# Fitting a nanobody to Arabidopsis RKP

A protein surface that mixes charged, polar and oily groups poses an awkward chemical problem. A binder must cover the oily patches, replace the hydrogen bonds that buried polar groups once made with water, and accommodate charges of both signs. Here that surface belongs to the E3 ubiquitin-protein ligase RKP of Arabidopsis thaliana, and the binder is a 123-residue nanobody. All structures and binding changes described here are computed predictions, not experimental observations.

Target sequence: KLHGDLDVSVSQREGISVVHHGVGPPIVGLEEFSICGDIRIVKPPLVLESLALFSSARANACIWKGKWMYEVALETSGIQQLGWATLACPFTDQKGVGDADDSYAFDGRRVSKWNKEAEPYGQSWVAGDVIGCCIDLNCDEIYFYRNGVSLGAAFTGIRKLGPGFGYYPAISLSQGERCELNFGAYPF

Starting nanobody: QVQLQESGGGLVQAGGSLRLSCTTSNFDFKAYAFSWFRQAPGEEREFVGAISWSGGETDYADSVKGRFTISRDNAKNTFYLQMNSLKTEDTAVYYCAADKGLEYTSPSEYDYWGQGTQVTVSS

Folding the sequences together gives this model.
């Protein structure tokens, strides 16, 4: 069952709890049929490597209410765009998460946040870092963590969507970039 | 589908000036760094200068510093090379190139290239 009410395990890490309302399977994974570009996928754990110049993918679940967090363990430290996108967000070989206004991303190689335009945000990242990607639809905010430490709110006043039209975890990877995704299958 | 197109080349006397443009299509211009390279007959392509994706950093080959200026206009999706005090050794085909990375000086680091525009500097 790929589409249904979503149940997500609650994480007890550093005062972060994941409680949300969404659409998707009980165990969240990657939506492989809508990948833009070319991504090699290894499971388990869920490790992605971009084989194309620029590749983008979404999880197979979204939320429109509450809070959700996922983690990305960086295996490489180049250009990746990690964040949240709507289902309709247009991914192309040139544009990924954060390049359109219906998506939001953090990029620790360029130390920027992206929502159509870039602004300085966060800290540079290195291989081995764990990036927390959090959306809070109670407060209409998106924020990121690096190795458990808050980088502060990246986006405020984010556009609310309705039931069934929520935000999906989404990532974009430049060629050769690798990362491991944790949508809550194991402790954050 | 992605295209970079150079224009503005031509014949100019030594000491003169020329402005090259690189116009992009089907391209998310604001997300890329851009560079100019040039190639004289029988030689390898050589780095001329680059501008970062944000526009905050520029870099130039020693042979052109002080004479050439690079700029970008994100509103027009256009990347420029202003060449002043031209010398006969500046004669070459000039290419624009684009990449998301931060390393600008090697041709092998660039994913996208234009077709080139000829600049000829006469004595």
């Amino acid at each position: 069952k790929l589409h249904g009410d979503l149940d997500v395990s609650v994480s007890q890490r550093e005062g972060i709890s994941v409680v949300h309302h969404g659409v998707g399977p009980p165990i969240v994974g990657l939506e492989e049929f809508s990948i833009c570009g070319d991504i090699r996928i290894v499971k388990p754990p869920l490790v992605l490597e971009s084989l194309a110049l620029f590749s983008s993918a979404r999880a197979n679940a979204c939320i429109w209410k509450g809070k959700w967090m996922y983690e990305v363990a960086l295996e490489t430290s180049g250009i990746q765009q990690l964040g949240w996108a709507t289902l309709a967000c247009p991914f192309t070989d040139q544009k990924g998460v954060g390049d359109a206004d219906d998506s939001y991303a953090f990029d620790g190689r360029r130390v920027s946040k992206w929502n159509k335009e870039a602004e300085p945000y966060g800290q540079s990242w290195v291989a081995g870092d764990v990036i927390g990607c959090c959306i809070d639809l109670n407060c209409d905010e998106i924020y990121f963590y690096r190795n458990g430490v808050s980088l502060g709110a990246a986006f405020t006043g984010i556009r609310k969507l309705g039931p069934g039209f929520g935000y999906y975890p989404a990532i974009s990877l430049s060629q050769g970039e690798r990362c491991e995704l944790n949508f809550g299958a194991y402790p954050f | 589908q992605v295209q970079l197109q150079e224009s503005g080349g031509g014949l100019v006397q030594a000491g003169g000036s020329l402005r090259l443009s690189c116009t992009t299509s089907n391209f998310d211009f604001k997300a890329y760094a851009f560079s100019w390279f040039r190639q004289a007959p029988g030689e390898e392509r050589e780095f001329v200068g680059a501008i970062s994706w944000s526009g905050g950093e520029t870099d130039y080959a020693d042979s052109v510093k002080g004479r050439f200026t690079i700029s970008r206009d994100n509103a027009k999706n256009t990347f420029y090379l202003q060449m002043n005090s031209l010398k006969t050794e500046d004669t070459a085909v000039y290419y624009c190139a684009a990449d998301k990375g931060l390393e600008y000086t090697s041709p092998s680091e660039y994913d996208y290239w234009g077709q080139g525009t000829q600049v000829t500097v006469s004595s």

Residues are numbered sequentially along each chain, not by an antibody scheme. At the start, the nanobody's first binding loop, CDR1, lies against target Gln94, Lys95 and Arg110. Trp53 in CDR2 rests on target Arg110, Trp114 and Ala118, while CDR3 reaches target Leu53, Phe54 and Arg109. Each mutant is made from, and compared with, the best design so far, called the template.

Mutant 1. Would the N26A mutant bind more weakly than the template, or more strongly? Prediction: more weakly, most likely. Asn26 in CDR1 only grazes target Gln94, yet with alanine there the nanobody cannot be placed reliably on the target. So faint a contact does not explain the loss. The template keeps Asn26.

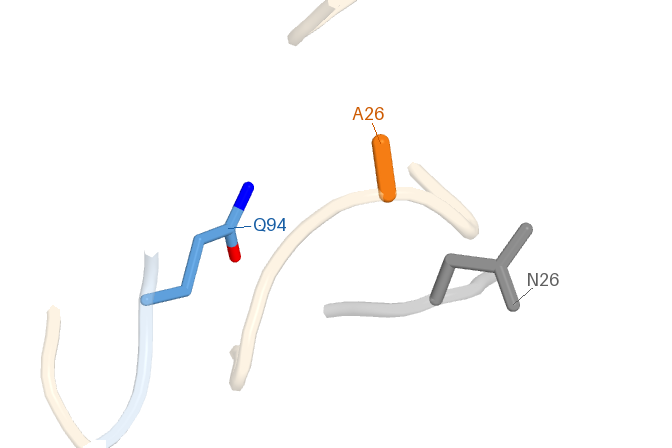
N26A is shown near target Gln94, with the old side chain in gray, the new one in orange and the target residue in blue. In every panel, a dashed line is a polar contact in that particular model; a bond that most other predictions lack is treated as absent in the text.

Mutant 2. Is Y32N harmful or helpful? Prediction: harmful, apparently. Tyr32 in CDR1 lies against target Gln94 and hydrogen-bonds to it. The mutant's position is uncertain, but asparagine, though polar, plausibly lacks the reach and flat surface to do both jobs. Tyr32 stays.

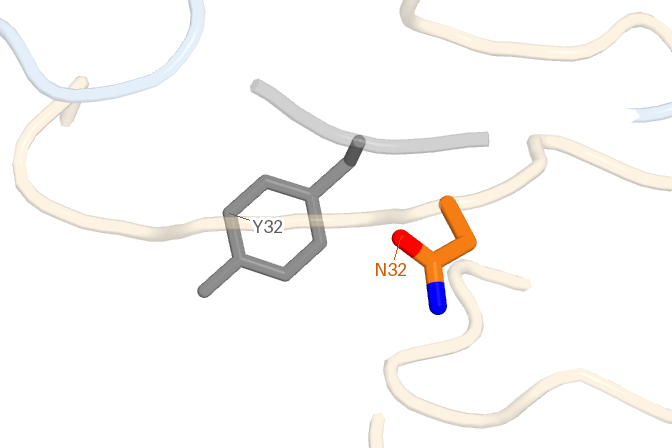
Y32N is shown with the old binder laid onto the new pose and no target residue close enough to draw.

Mutant 3. Say we put D111W into the binder: gain, loss, or no real change in binding? Prediction: no real change. Asp111 in CDR3 touches target Leu53. An aromatic ring might seem a better partner for leucine, but the mutant's modelled structure is too uncertain to establish any new packing. The template is unchanged.

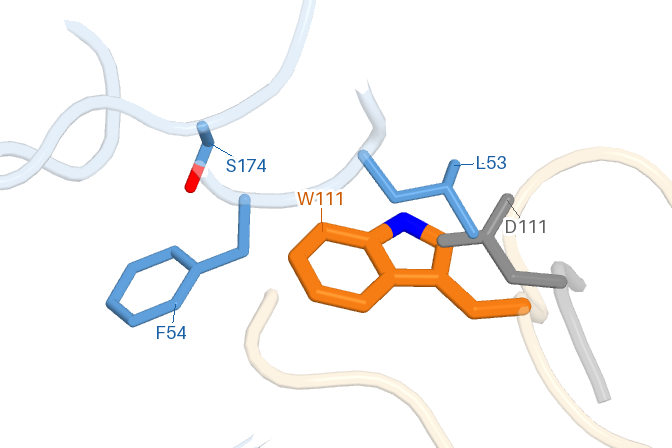
D111W is shown with target Leu53, Phe54 and Ser174.

Mutant 4. Does N26G improve complementarity with the target? Prediction: yes, binding improves. Glycine, like asparagine, hardly meets target Gln94. Elsewhere, binder Tyr112 loses its hydrogen bond to that residue and binder Lys30 comes near the like charge of target Lys95, so the contacts do not account for the gain. Perhaps CDR1 needs a backbone turn that glycine adopts easily, asparagine tolerably and alanine poorly. N26G joins the template.

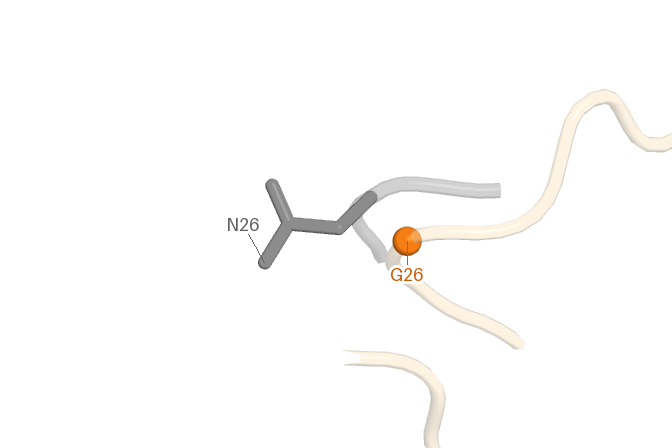
N26G is shown with no target residue close enough to draw.

Mutant 5. Could you say whether A31K is a favorable change for binding? Prediction: no, unfavorable. Ala31 in CDR1 hydrogen-bonds through its backbone to target Arg110. No dependable arrangement emerges for the mutant, though a long, positive side chain may well be unwelcome beside that arginine. The template keeps Ala31.

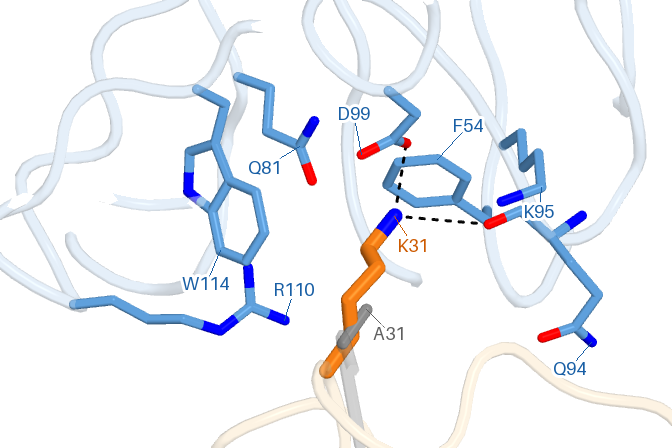
A31K is shown among target residues including Lys95, Asp99, Arg110 and Trp114.

Mutant 6. Does K100Q damage binding to the target? Prediction: it does, and binding suffers badly. Lys100 in CDR3 lies against target Phe54, whereas the glutamine mutant's contacts cannot be assigned with confidence. Glutamine is shorter and neutral, which suggests that reach, positive charge or both matter here. The mutation is dropped.

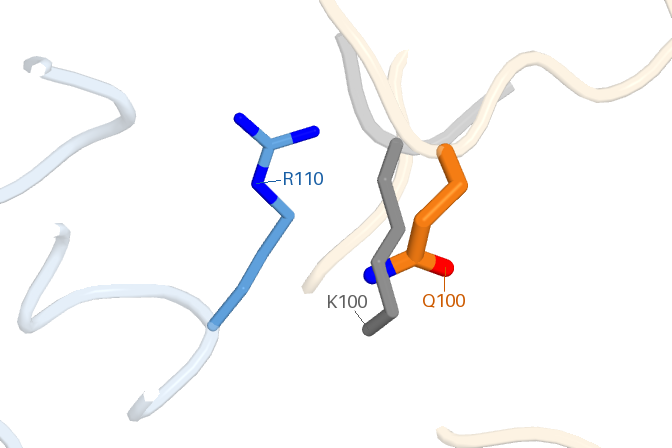
K100Q is shown with target Arg110, the old binder laid onto the new pose.

Mutant 7. Would the K100R mutant bind more weakly than the template, or more strongly? Prediction: more strongly, most likely. Arginine preserves the contact with target Phe54 and adds a hydrogen bond to the backbone of target Gln94 and a salt bridge with target Asp99. Its broad, charged tip probably engages partners that lysine misses. Binder Leu102 also gains contact with target Ile79, while binder Asp28 loses its packing against target Lys95. K100R is carried forward with N26G.

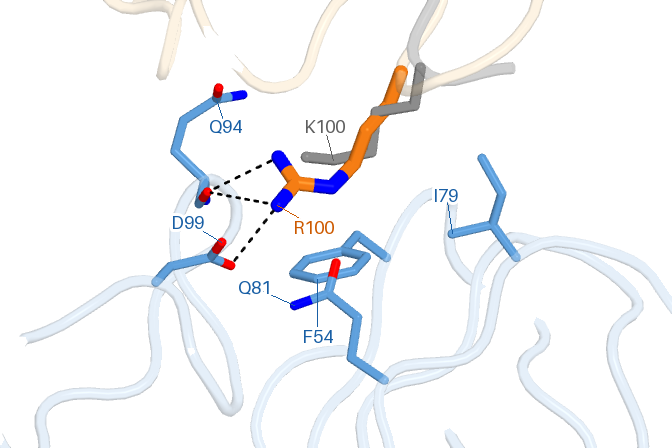
K100R is shown with target Phe54, Ile79, Gln81, Gln94 and Asp99.

Mutant 8. Is Y32W harmful or helpful? Prediction: very harmful, apparently. Tryptophan is aromatic, but it is bulkier than tyrosine and lacks the hydroxyl suited to bonding with target Gln94. The mutant has no trustworthy placement. Since both a smaller and a larger residue fare worse, this CDR1 position seems to need tyrosine's particular shape and polar tip. Tyr32 stays.

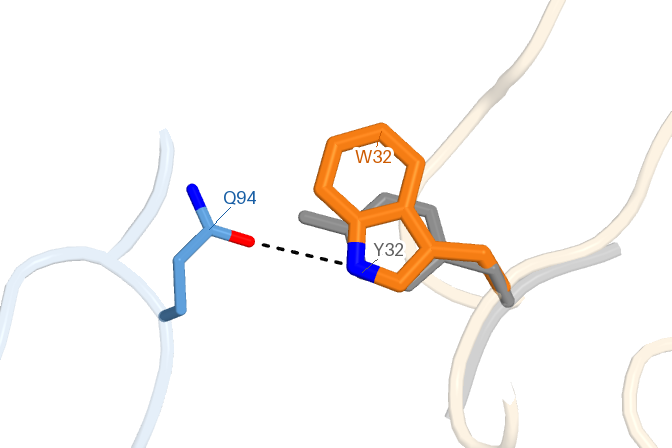
Y32W is shown with target Gln94.

Mutant 9. Say we introduce D28Y: gain, loss, or no real change in binding? Prediction: a large loss. Asp28 in CDR1 touches target Gln94, bonds to it through the binder backbone, and forms a salt bridge with target Lys95, although the target's negative Asp99 is close. Tyrosine instead packs against target Phe54 and Gln94 and hydrogen-bonds to target Gln81 and Asp99. The nanobody shifts, gaining backbone bonds from its Phe27 and Phe29 to target Gln94 and a salt bridge from its Lys30 to target Asp99. These gains apparently cannot repay the lost Lys95 salt bridge and the lost hydrogen bonds from binder Lys30 to the backbone of target Lys116 and from binder Ala31 to target Arg110. Asp28 is retained.

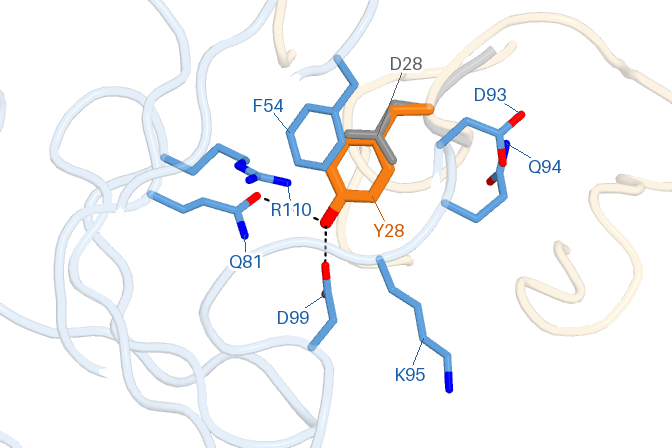
D28Y is shown with target residues including Phe54, Gln81, Gln94, Lys95 and Asp99, the old binder laid onto the new pose.

Mutant 10. Does A31G improve complementarity at the interface? Prediction: no, binding worsens sharply. Glycine could in principle keep alanine's backbone bond to target Arg110, but the mutant's structure is too doubtful to tell. Removing the methyl group may loosen CDR1 or leave a gap against the target. The template is unchanged.

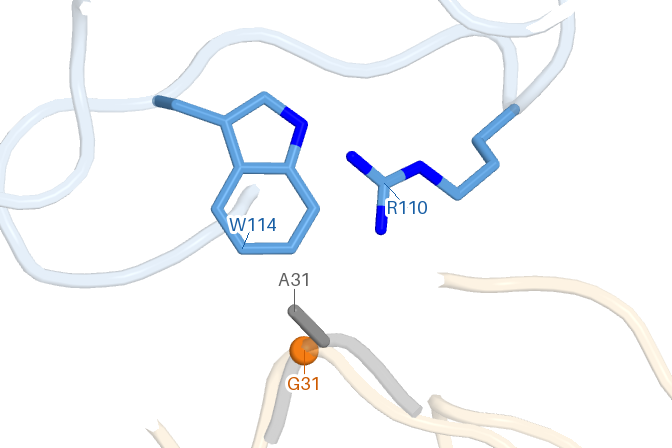
A31G is shown with target Arg110 and Trp114.

Mutant 11. Could you say whether A31H is a favorable change for binding? Prediction: yes, highly favorable. Histidine keeps the backbone bond to target Arg110, adds side-chain hydrogen bonds to target Asp99 and Arg110, and nestles against target Asp99 and Trp114. Binder Asp28 also regains its packing against target Lys95. A compact, largely neutral ring that both donates and accepts hydrogen bonds probably suits this spot between opposite charges, where glycine offers no side chain and lysine brings a full positive charge. A31H joins the template.

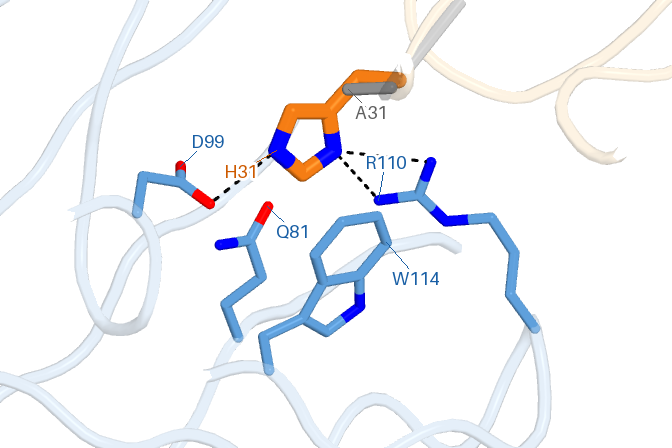
A31H is shown with target Gln81, Asp99, Arg110 and Trp114.

Mutant 12. Does D28Q damage binding to the target? Prediction: it does, severely. Glutamine replaces the like-charge encounter with target Asp99 by a hydrogen bond, bonds to the backbone of target Gln94 and still touches target Lys95, but forms no salt bridge. Binder Lys30 pairs with target Glu117 and leaves target Trp114, and binder His31 loses its packing against Asp99. Both neutral replacements at position 28 fare poorly, suggesting that aspartate's link to Lys95 helps seat CDR1. Asp28 stays.

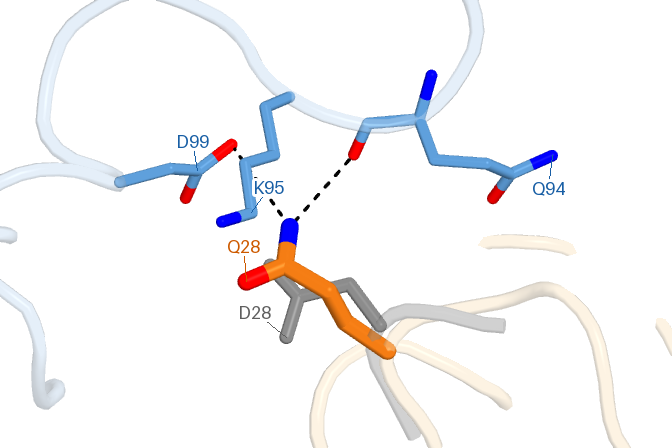
D28Q is shown with target Gln94, Lys95 and Asp99.

Mutant 13. Would the L102D mutant bind more weakly than the template, or more strongly? Prediction: more weakly, most likely. Leu102 in CDR3 rests on target Ile79 and Arg109. Aspartate trades that packing for a salt bridge with Arg109, while Val2 in the binder framework gains contact with target Gln94. The charge pair probably does not offset the lost oily contact and the cost of stripping water from a carboxylate. Leu102 is kept.

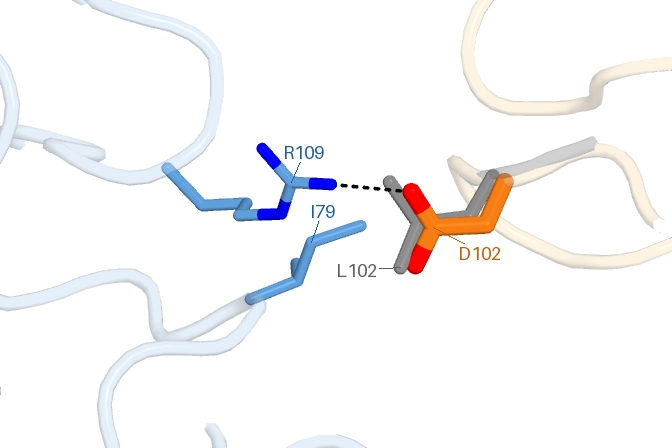
L102D is shown with target Ile79 and Arg109.

Mutant 14. Is R100Y harmful or helpful? Prediction: very harmful, apparently. In the template, Arg100 touches target Phe54, hydrogen-bonds to target Gln81 and the Gln94 backbone, and pairs with target Asp99, despite the target's nearby Arg110. Tyrosine keeps the Phe54 and Gln81 contacts and reaches target Ile79, which binder Leu102 no longer touches. It loses the salt bridge and the bond to Gln94. Together with the glutamine mutant, this points to positive charge as important at position 100. Arg100 stays.

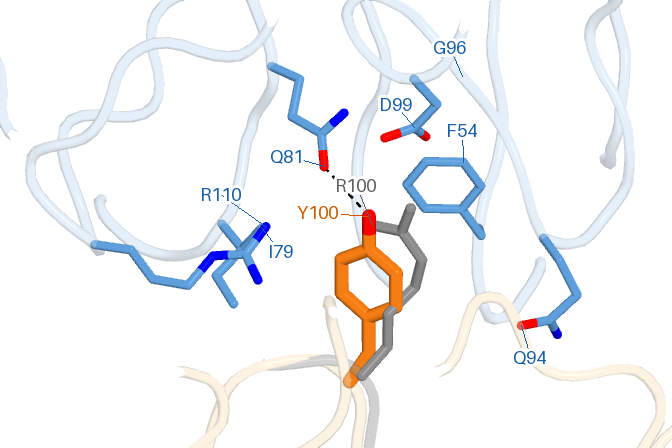
R100Y is shown among target residues including Phe54, Ile79, Gln81, Gln94 and Asp99.

The best design overall carries N26G, A31H and K100R. Its interface is modelled with confidence, and it is predicted to bind far better than the starting nanobody.

Final nanobody: QVQLQESGGGLVQAGGSLRLSCTTSGFDFKHYAFSWFRQAPGEEREFVGAISWSGGETDYADSVKGRFTISRDNAKNTFYLQMNSLKTEDTAVYYCAADRGLEYTSPSEYDYWGQGTQVTVSS

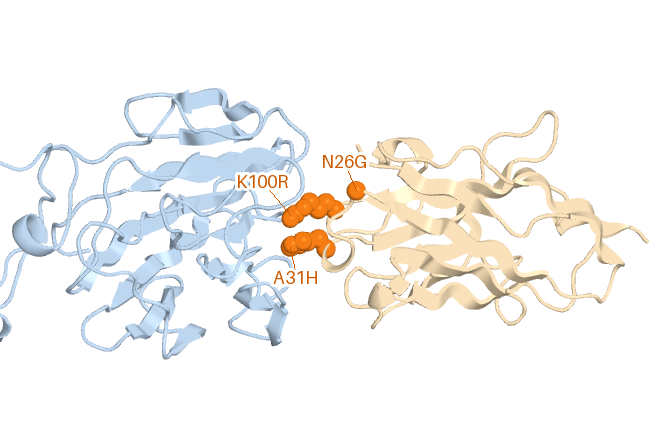
The whole final complex is shown with the target in pale blue, the binder in pale orange and the side chains that differ from the start as orange spheres.

For this target, the predictions favor a binder whose CDR1 and CDR3 meet around target Asp99. Binder position 31 does best with histidine, which links that aspartate to target Arg110 while resting on target Trp114. Position 100 prefers a long, positive side chain, especially arginine, which spans target Phe54, Gln81, Gln94 and Asp99. Around these, the predictions favor acidic Asp28 facing target Lys95, Tyr32 against target Gln94, oily Leu102 on target Ile79 and Arg109, and glycine at position 26, probably for loop shape. Binder Trp53 covers target Arg110, Trp114 and Ala118, though no mutant tests its importance.

In the binder, the predictions argue against alanine at position 26, glycine or lysine at 31, resizing Tyr32, placing an acid at 102, and removing the charge at 28 or 100, even when the replacement makes hydrogen bonds of its own.